# Shaping a minibinder for a bacterial Nudix protein

The target is a bacterial Nudix hydrolase domain-containing protein.

Target sequence: MMKFNLELKQLIQDRLEREDWMDFSHLALKPAAVALVVTCKPGSDEPCLLLTRRAVHLKRHAGQYAFPGGKLDPGETIEAAALRECEEEIGLELQETSVLGRLDDFATRSGFCISSRVVWCPHPEMLNPDSREVEKVFSIPFEELRDPEIDERMLKLEDQQTIGFSLLLPSIGHQVFAPTAAILYQFREVVLFGRMTRVHDLEQPRFTWK

Starting binder, 70 residues: FKPGEILDFEVYAVFRANGEEYMFLYNFQADSDDDLEAKMDEIEQKVKAWAEEEGLPFSPDDVSYDIFDF

Computed backbone of the complex, before any changes:
């Protein structure tokens, strides 16, 4: 069993130390950053990854399951954006030295290039969600990520169909869809299993390949 | 929404009927909370119309939504 300690921190850094990450910054996409926060629950040494359910102000039942993150401000680096969004959304004040590495860029159908940064949080007690932006914060144990329930069911678009990709995780109790699910899956593959799995083609529109 | 701001949304709709789940993906832009609500109403009507064409019972309570924007 992995424990939340300096050995794990070093393992993650080593597994993220790659030169061949997919970089989609050359595409005409809007830049966004997400933070994959690795921490534990207070009083526990079980490592977990944080996920939020965003506050959604609609008349109907709706959810938004996402990592802390958002659009880049003008002139902002991906690291700075990821850390700024962590502070704004869940109250974690982390330094750029907390960044352990990155994963592949992921292009969304809505025209965003999502750039991921894996971040080490040794002080989970500082978690302080902003209720105006975040309804709930989930701590997903690494053990759940090792054996997630994967759903590759038919996804109906207005004029075509594709294979959807979603994960069901007990700690969340709800399906998590792409792009969040794709990024979660790559984190699992690279960090937990030391694999070189790519996820950029999950649910992707074909025009992004040109 | 800021004045003049247009946001891009990806919405997954999951409709449940007769023990089955049907998943839909919609992409759209909205420029206000009112516009977003109108777009969500349109999506619900599309799912309803699809259910009726398939001969499935429809209630708004049988559809759940997951929304993405940045």
């Amino acid at each position: 069993m992995m424990k939340f300690n300096l050995e794990l921190k070093q393992l993650i850094q080593d597994r993220l130390e790659r030169e061949d990450w997919m970089d989609f910054s050359h595409l005409a996409l809007k830049p966004a950053a997400v933070a994959l926060v690795v921490t534990c629950k207070p009083g526990s040494d079980e490592p977990c990854l944080l996920l939020t359910r965003r506050a959604v102000h609609l008349k109907r039942h709706a959810g938004q399951y996402a990592f802390p993150g958002g659009k880049l401000d003008p002139g902002e680096t991906i690291e700075a954006a990821a850390l700024r969004e962590c502070e704004e959304e869940i109250g974690l004040e982390l330094q750029e030295t907390s960044v352990l590495g990155r994963l592949d860029d992921f292009a969304t159908r809505s025209g965003f290039c999502i750039s991921s940064r894996v971040v080490w949080c040794p002080h989970p007690e500082m978690l302080n969600p902003d209720s105006r932006e975040v309804e709930k914060v989930f701590s997903i144990p690494f053990e759940e990520l090792r054996d997630p329930e994967i759903d590759e069911r038919m996804l109906k678009l207005e004029d075509q169909q594709t294979i959807g990709f979603s994960l069901l995780l007990p700690s969340i109790g709800h399906q998590v869809f792409a792009p969040t699910a794709a990024i979660l899956y790559q984190f699992r593959e690279v960090v937990l299993f030391g694999r070189m799995t790519r996820v950029h083609d999950l649910e992707q529109p074909r025009f992004t390949w040109k | 929404f800021k004045p003049g701001e247009i946001l891009d949304f990806e919405v997954y709709a999951v409709f449940r009927a007769n023990g089955e789940e049907y998943m839909f993906l919609y992409n759209f832009q909205a420029d206000s909370d009112d516009d977003l609500e109108a777009k969500m109403d349109e999506i619900e009507q599309k799912v309803k119309a699809w259910a009726e064409e398939e001969g499935l019972p429809f209630s708004p309570d049988d559809v759940s939504y997951d929304i993405f924007d940045f």

The site includes the target's stretch from L58 to Q64, a loop at R109 and S110, a segment around K156, and surfaces near F177 and F112. The binder meets it with three strands, a helix and a short tail.

All structures and shifts in binding described here come from computation, not measurement. Each step alters the best design so far, called the baseline, and is compared with it.

## The binder's strands

Problem 1. Binder F24, on the second strand, rests against target K156. Could changing F to I at position 24 boost binding?

Solution. No, it is predicted to reduce binding, so F24 stays. The variant has no reliable placement on the target. Perhaps the shorter, branched isoleucine covers the lysine's hydrocarbon stem less well than a ring does.

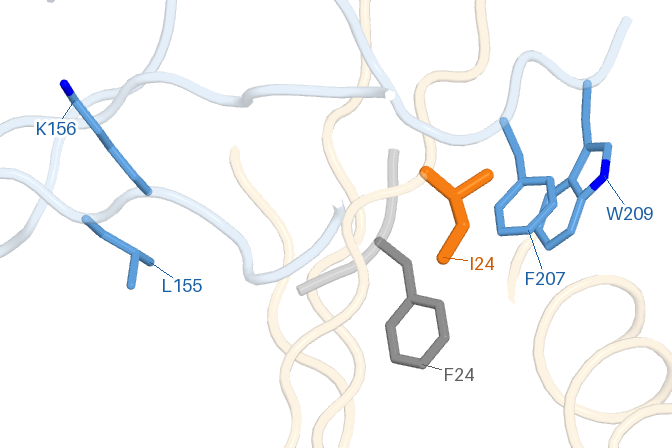
F to I at position 24 near target L155, K156, F207 and W209, with the old side chain gray, the new one orange and target residues blue. Each close-up shows one of several predicted models, with close polar atoms joined by dashes; some don't hold up in repeat predictions, and the text doesn't count them.

Problem 2. Binder D8 forms a salt bridge with target K30 and touches S110. Binder Y65 lies against target R60 and A62, with a backbone bond to G63. After D to G at position 8 and Y to R at position 65, how does binding compare?

Solution. It is predicted to be worse than the baseline, which stands. The new contacts are uncertain. Losing a charge pair could hurt, as could placing arginine beside target R60.

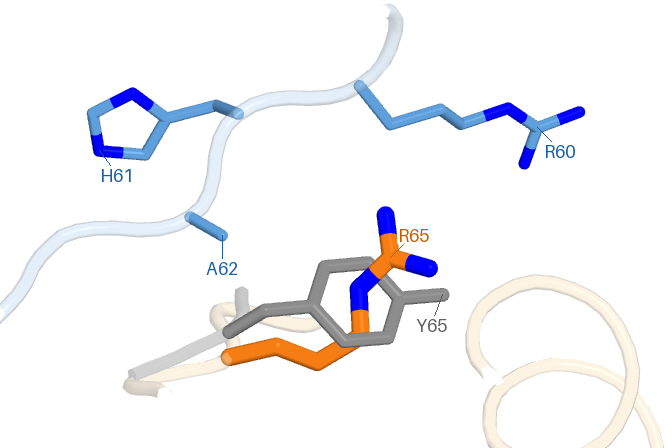
Y to R at position 65, with target R60, H61 and A62.

Problem 3. This step changes E to L at position 5, E to R at position 10 and Y to N at position 12. Binder E5 has no regular partner, E10 bonds to target R109, and Y12 touches target L155 and F177 while bonding to A178 and E203. Is the variant stronger or weaker?

Solution. It is far weaker in the prediction and is dropped. No dependable complex emerges. Repulsion from target R109 and loss of the tyrosine ring are both plausible causes.

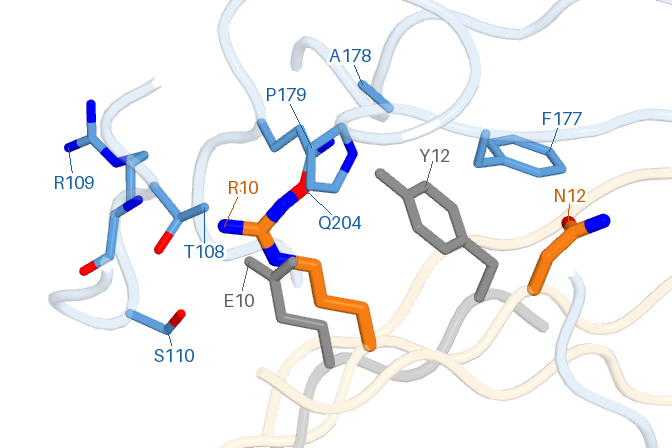
E to R at position 10 and Y to N at position 12, with target R109, S110, F177 and A178.

Problem 4. Binder I67, on the third strand, touches target A62 and pairs backbones with target G63. Is there any benefit from I to G at position 67?

Solution. None: it is a predicted liability, and I67 stays. The variant's fit is unresolved, but glycine removes the packing side chain and may loosen the strand.

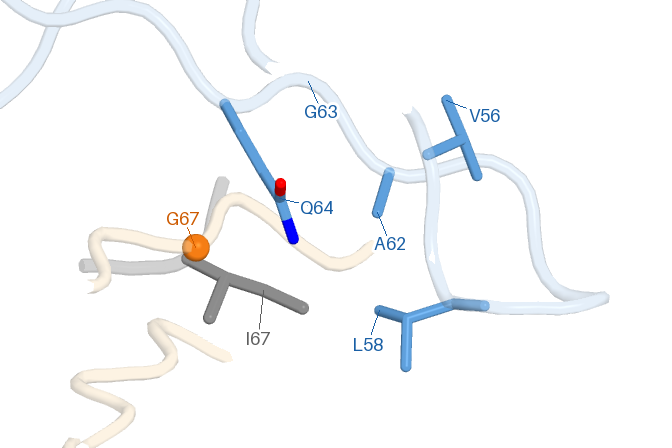
I to G at position 67, with target A62, G63 and Q64.

Problem 5. Binder N27, on the second strand, leans on target R109. How does N to V at position 27 compare in affinity?

Solution. It is predicted to outperform the baseline and is carried forward. V27 touches target S110 as well as R109. Binder V14 gains contact with target F177, while binder K46 loses its salt bridge to target E158. Valine favors strands and may suit the arginine's nonpolar stem.

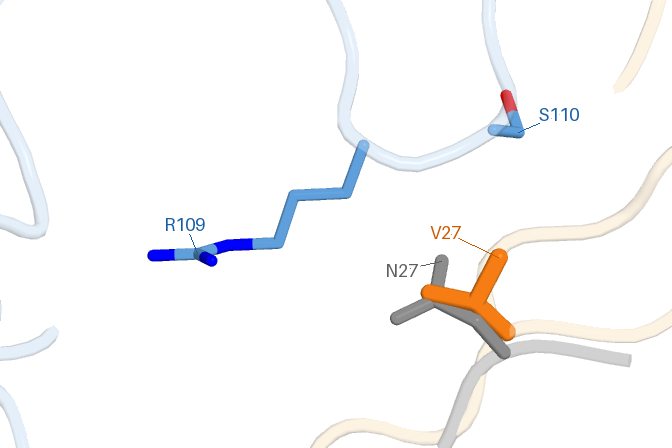
N to V at position 27, with target R109 and S110.

## The tail, the helix and their neighbors

Problem 6. Binder R16 grazes target Q175, and binder E21 pairs with target R153. The tail's F70 sits in a target pocket that includes A32, V34, F112 and I114. After R to N at position 16, E to W at position 21 and F to D at position 70, is binding tighter or looser?

Solution. Far looser, the prediction suggests, so the baseline holds. No trustworthy structure shows why, but burying a charge in a greasy pocket and giving up a salt bridge could both contribute.

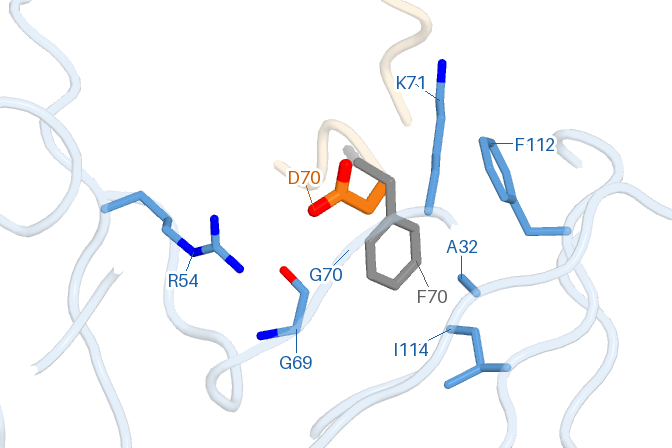
F to D at position 70, with target A32, G70, F112 and I114.

Problem 7. Binder D8 pairs with target K30, I67 meets target A62 and G63, and F70 occupies the pocket. Could D to M at position 8, I to F at position 67 and F to S at position 70 boost binding?

Solution. No, predicted binding falls sharply, and none is kept. The arrangement is uncertain. Serine may underfill the pocket, phenylalanine may crowd its neighbors, and methionine cannot replace the charge pair.

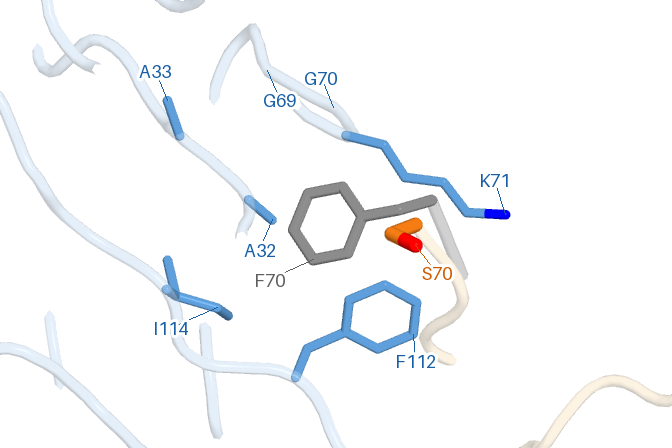
F to S at position 70, with target A32, G70, F112 and I114.

Problem 8. On the binder's helix, E37 touches target L58, bonds to the K59 backbone and pairs with R60. Binder W50 has no consistent contact. Following E to W at position 37 and W to Y at position 50, how does the binder compare?

Solution. It is predicted to bind far worse and is set aside. It cannot be placed with confidence. A bulky ring may suit this positively charged target loop poorly, though the change at position 50 could also disturb the binder's fold.

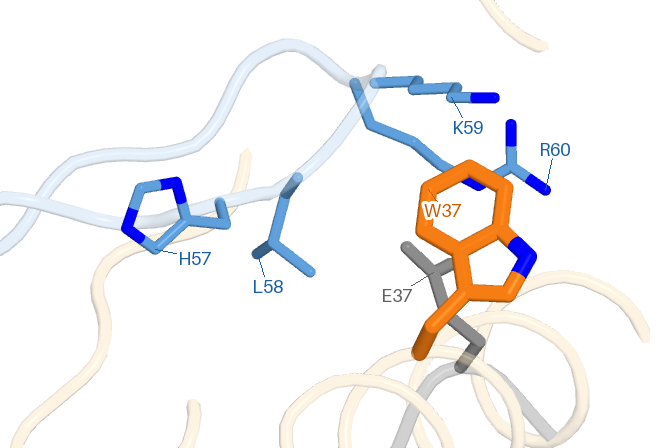
E to W at position 37, with target H57, L58, K59 and R60.

Problem 9. Binder D66 touches target F177, D69 bonds to target Q64, and F70 fills the pocket. Do D to S at position 66, D to Q at position 69 and F to M at position 70 make a stronger binder or a weaker one?

Solution. A stronger one is predicted, and it becomes the baseline. S66 still touches target F177, and Q69 bonds through its backbone to target Q64. M70 retains target A32, G70, F112 and I114 but covers less of the pocket. Shedding negative charge or gaining a flexible nonpolar side chain may help, but no single change can take the credit.

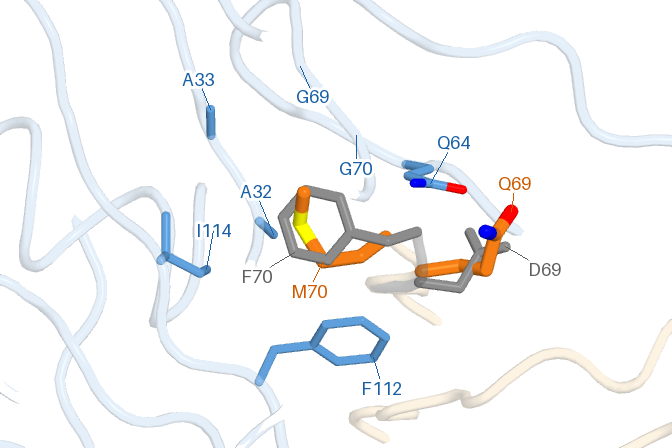
F to M at position 70 and D to Q at position 69, with target A32, Q64, F112 and I114.

Problem 10. Binder E37 now lies against target L58 and K59, bonding to the latter's backbone, and binder Q69 bonds to target Q64. Is anything gained from E to L at position 37 and Q to N at position 69?

Solution. No, the pair harms predicted binding and is dropped. N69 still bonds to target Q64, but L37 keeps only target L58. Binder E44 gains a salt bridge to target R60, while binder M40 loses that arginine and binder L25 loses target L157. Leucine's inability to hydrogen-bond through its side chain may contribute.

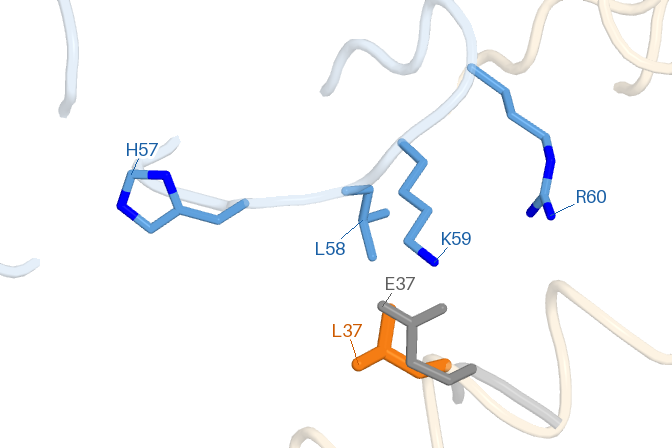
E to L at position 37, with target L58, K59 and R60.

## Around target F177 and G63

Problem 11. Binder Y12, on the first strand, touches target L155, F177 and E203, and hydrogen-bonds to E203 and the A178 backbone. How does Y to F at position 12 compare in affinity?

Solution. Its predicted affinity falls far short, so Y12 stays. F12 touches only target F177. Binder M23 and M70 gain packing, but binder E21 and L25 lose target R153 and L157, respectively. Only a hydroxyl is removed, which suggests that its hydrogen bonds anchor this region.

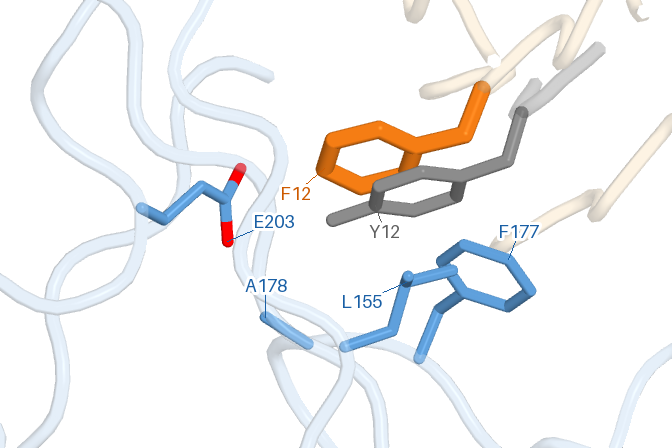
Y to F at position 12, with target L155, F177, A178 and E203.

Problem 12. Binder Y12 makes those same bonds, M40 touches target L58 and R60, and binder Y65 meets target R60, A62 and G63. After Y to H at position 12, M to W at position 40 and Y to R at position 65, is binding more or less avid?

Solution. Much less avid, by prediction, and the baseline remains. The contacts cannot be read reliably. Histidine may not reach the tyrosine's partners, while added bulk and positive charge near target R60 could compound the loss.

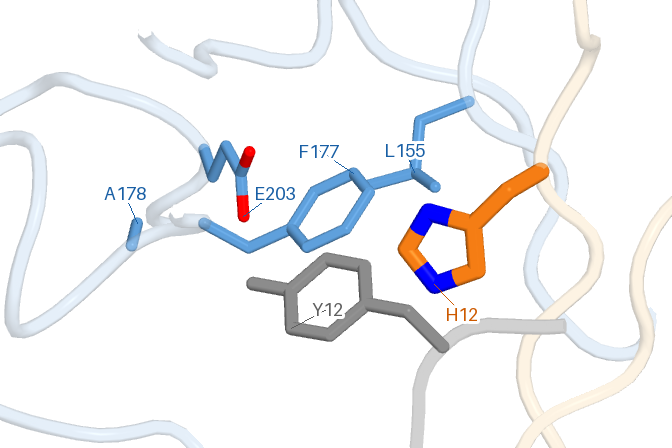
Y to H at position 12, laid onto the earlier design's pose, with target L155, F177, A178 and E203.

Problem 13. Binder D8 pairs with target K30 and touches F112. Binder I67 touches target A62 and Q64 and bonds to G63. Could D to M at position 8 and I to N at position 67 strengthen binding?

Solution. No, computed binding drops steeply, and both are discarded. M8 touches only target S110, and N67 only target Q64. Backbone pairing with target G63 disappears at binder positions 65 and 67, although binder S66 gains a bond there. The lost pairing and salt bridge are both likely costs.

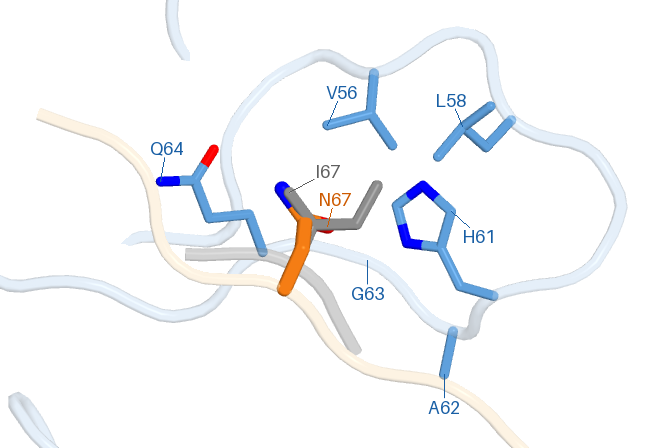
I to N at position 67, with target A62, G63 and Q64.

Problem 14. Binder M23 touches target R153, L155 and F177 and pairs backbones with K156. Binder S66 also touches target F177. Following M to W at position 23 and S to Q at position 66, how does binding compare?

Solution. It is predicted to be better, and both changes enter the baseline. W23 keeps the old contacts and adds target D151, E152 and G164 through S166. Q66 touches target Y65 and F177 and bonds to the backbones of target Q175 and F177. The broad ring and the longer polar side chain may each use space left open before.

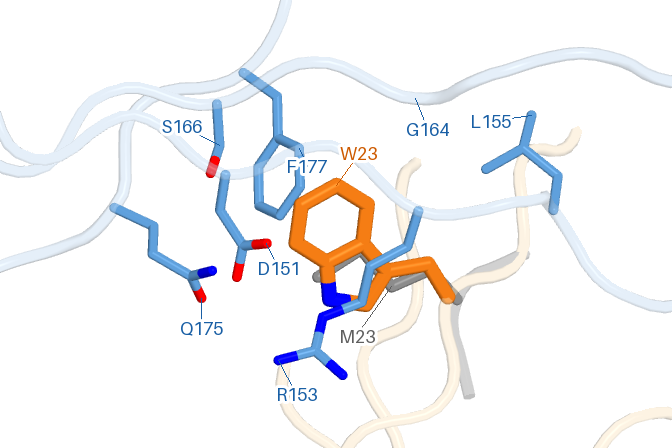
M to W at position 23, with target D151, R153, L155, G164, S166 and F177.

## The sheet's edges and adjoining loops

Problem 15. Binder Q69 bonds through its backbone to target Q64. Does Q to D at position 69 give a stronger binder or a weaker one?

Solution. Neither: predicted binding is about equal, and Q69 stays. D69 adds a side-chain bond to target Q64, while binder E10 loses its hold on target S110. These effects may cancel.

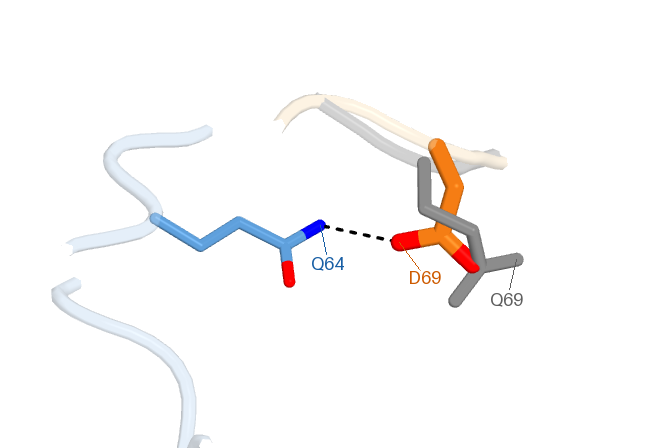
Q to D at position 69, with target Q64.

Problem 16. Binder L7 brushes target K71, and binder Y65 meets target R60, A62 and G63. Is there any benefit from L to P at position 7 and Y to F at position 65?

Solution. Neither benefit nor harm is predicted, so the baseline stands. P7 has no lasting contact, and F65 preserves the tyrosine's contacts, suggesting that this hydroxyl is dispensable. Among other shifts, binder E5 pairs with target K71 and binder D8 leaves target F112.

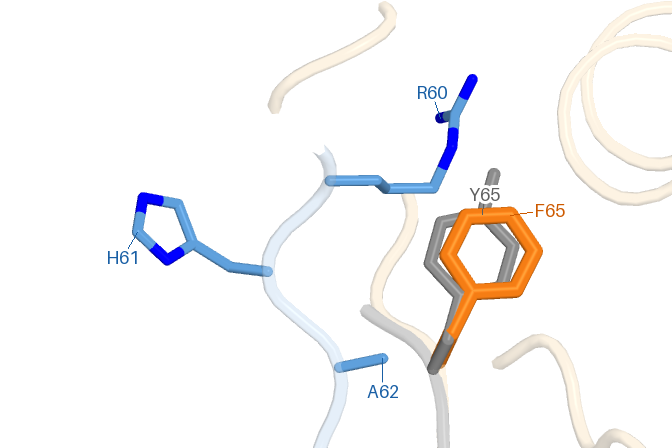
Y to F at position 65, with target R60, H61 and A62.

Problem 17. Binder F24 touches target K156 and L157, E37 engages target L58 through R60, and Q66 bonds to target Q175 and F177. With F to R at position 24, E to Y at position 37 and Q to S at position 66, how does affinity compare?

Solution. It is computed to fall far below the baseline, which is retained. R24 finds no stable partner, perhaps repelled by target K156. Y37 engages target H57 and L58 but lacks the salt bridge, and S66 loses the bonds to the target backbone. Binder W23 also loses its backbone pairing. New salt bridges elsewhere apparently fail to compensate.

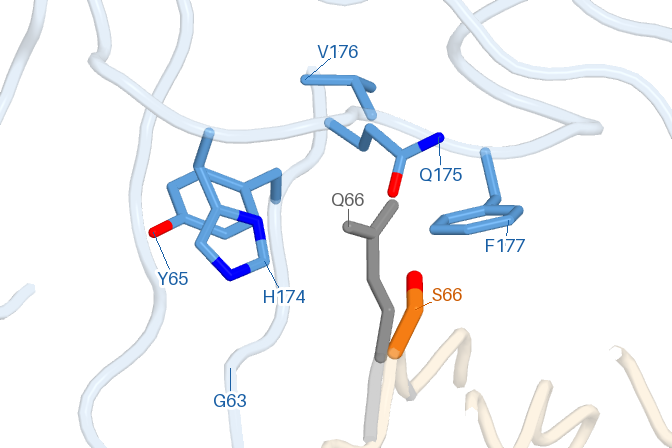
Q to S at position 66, with target Y65, Q175 and F177.

Problem 18. Binder Y22, on the second strand, rests on target K156. After Y to H at position 22, is binding tighter or looser?

Solution. Apparently neither: modelled binding looks unchanged, and Y22 stays. H22 keeps the contact, so either ring seems adequate.

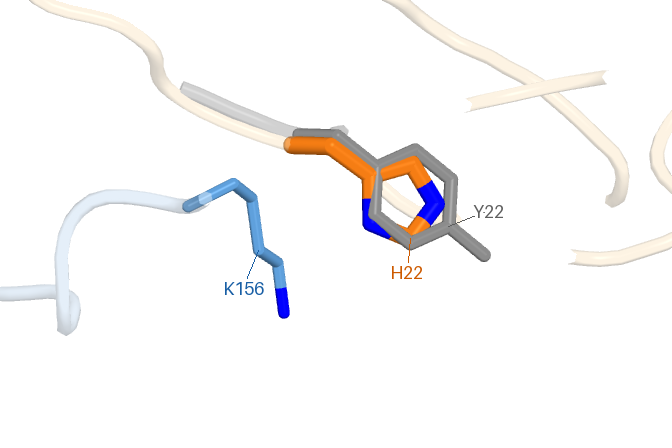
Y to H at position 22, with target K156.

## The whole interface

The best design comes from step 14 and is predicted to bind far better than the start. It differs by carrying W23, V27, Q66, Q69 and M70.

Final sequence: FKPGEILDFEVYAVFRANGEEYWFLYVFQADSDDDLEAKMDEIEQKVKAWAEEEGLPFSPDDVSYQIFQM

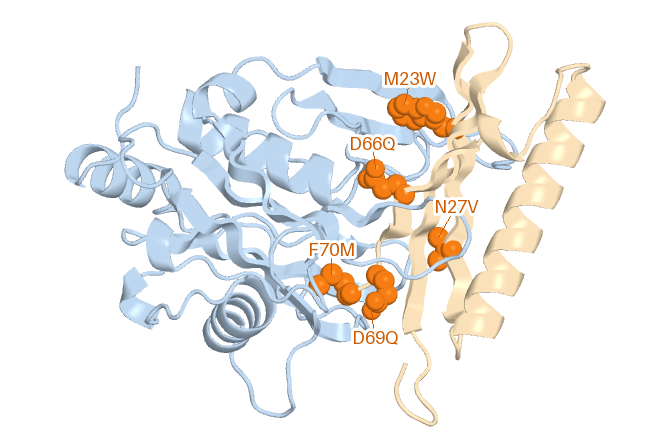
The final complex, with the target pale blue, the binder pale orange and side chains that differ from the start as orange spheres.

The predictions favor tyrosine at binder position 12, with its hydroxyl toward target E203. Single changes also support phenylalanine at 24 against target K156, valine at 27 beside target R109, and isoleucine at 67, where the backbone pairs with target G63.

Grouped changes, less conclusively, favor tryptophan at binder position 23 and glutamine at 66 around target F177, and a nonpolar methionine at 70 in the pocket. They also point to an aromatic ring at 65 and to acids at 8 and 37, facing target K30 and R60. Binder positions 22 and 69 allow some latitude.

The predictions argue against stripping the hydroxyl from position 12 or putting glycine at 67. More tentatively, they disfavor small polar residues in the tail's pocket and arginine facing the target's own positive side chains.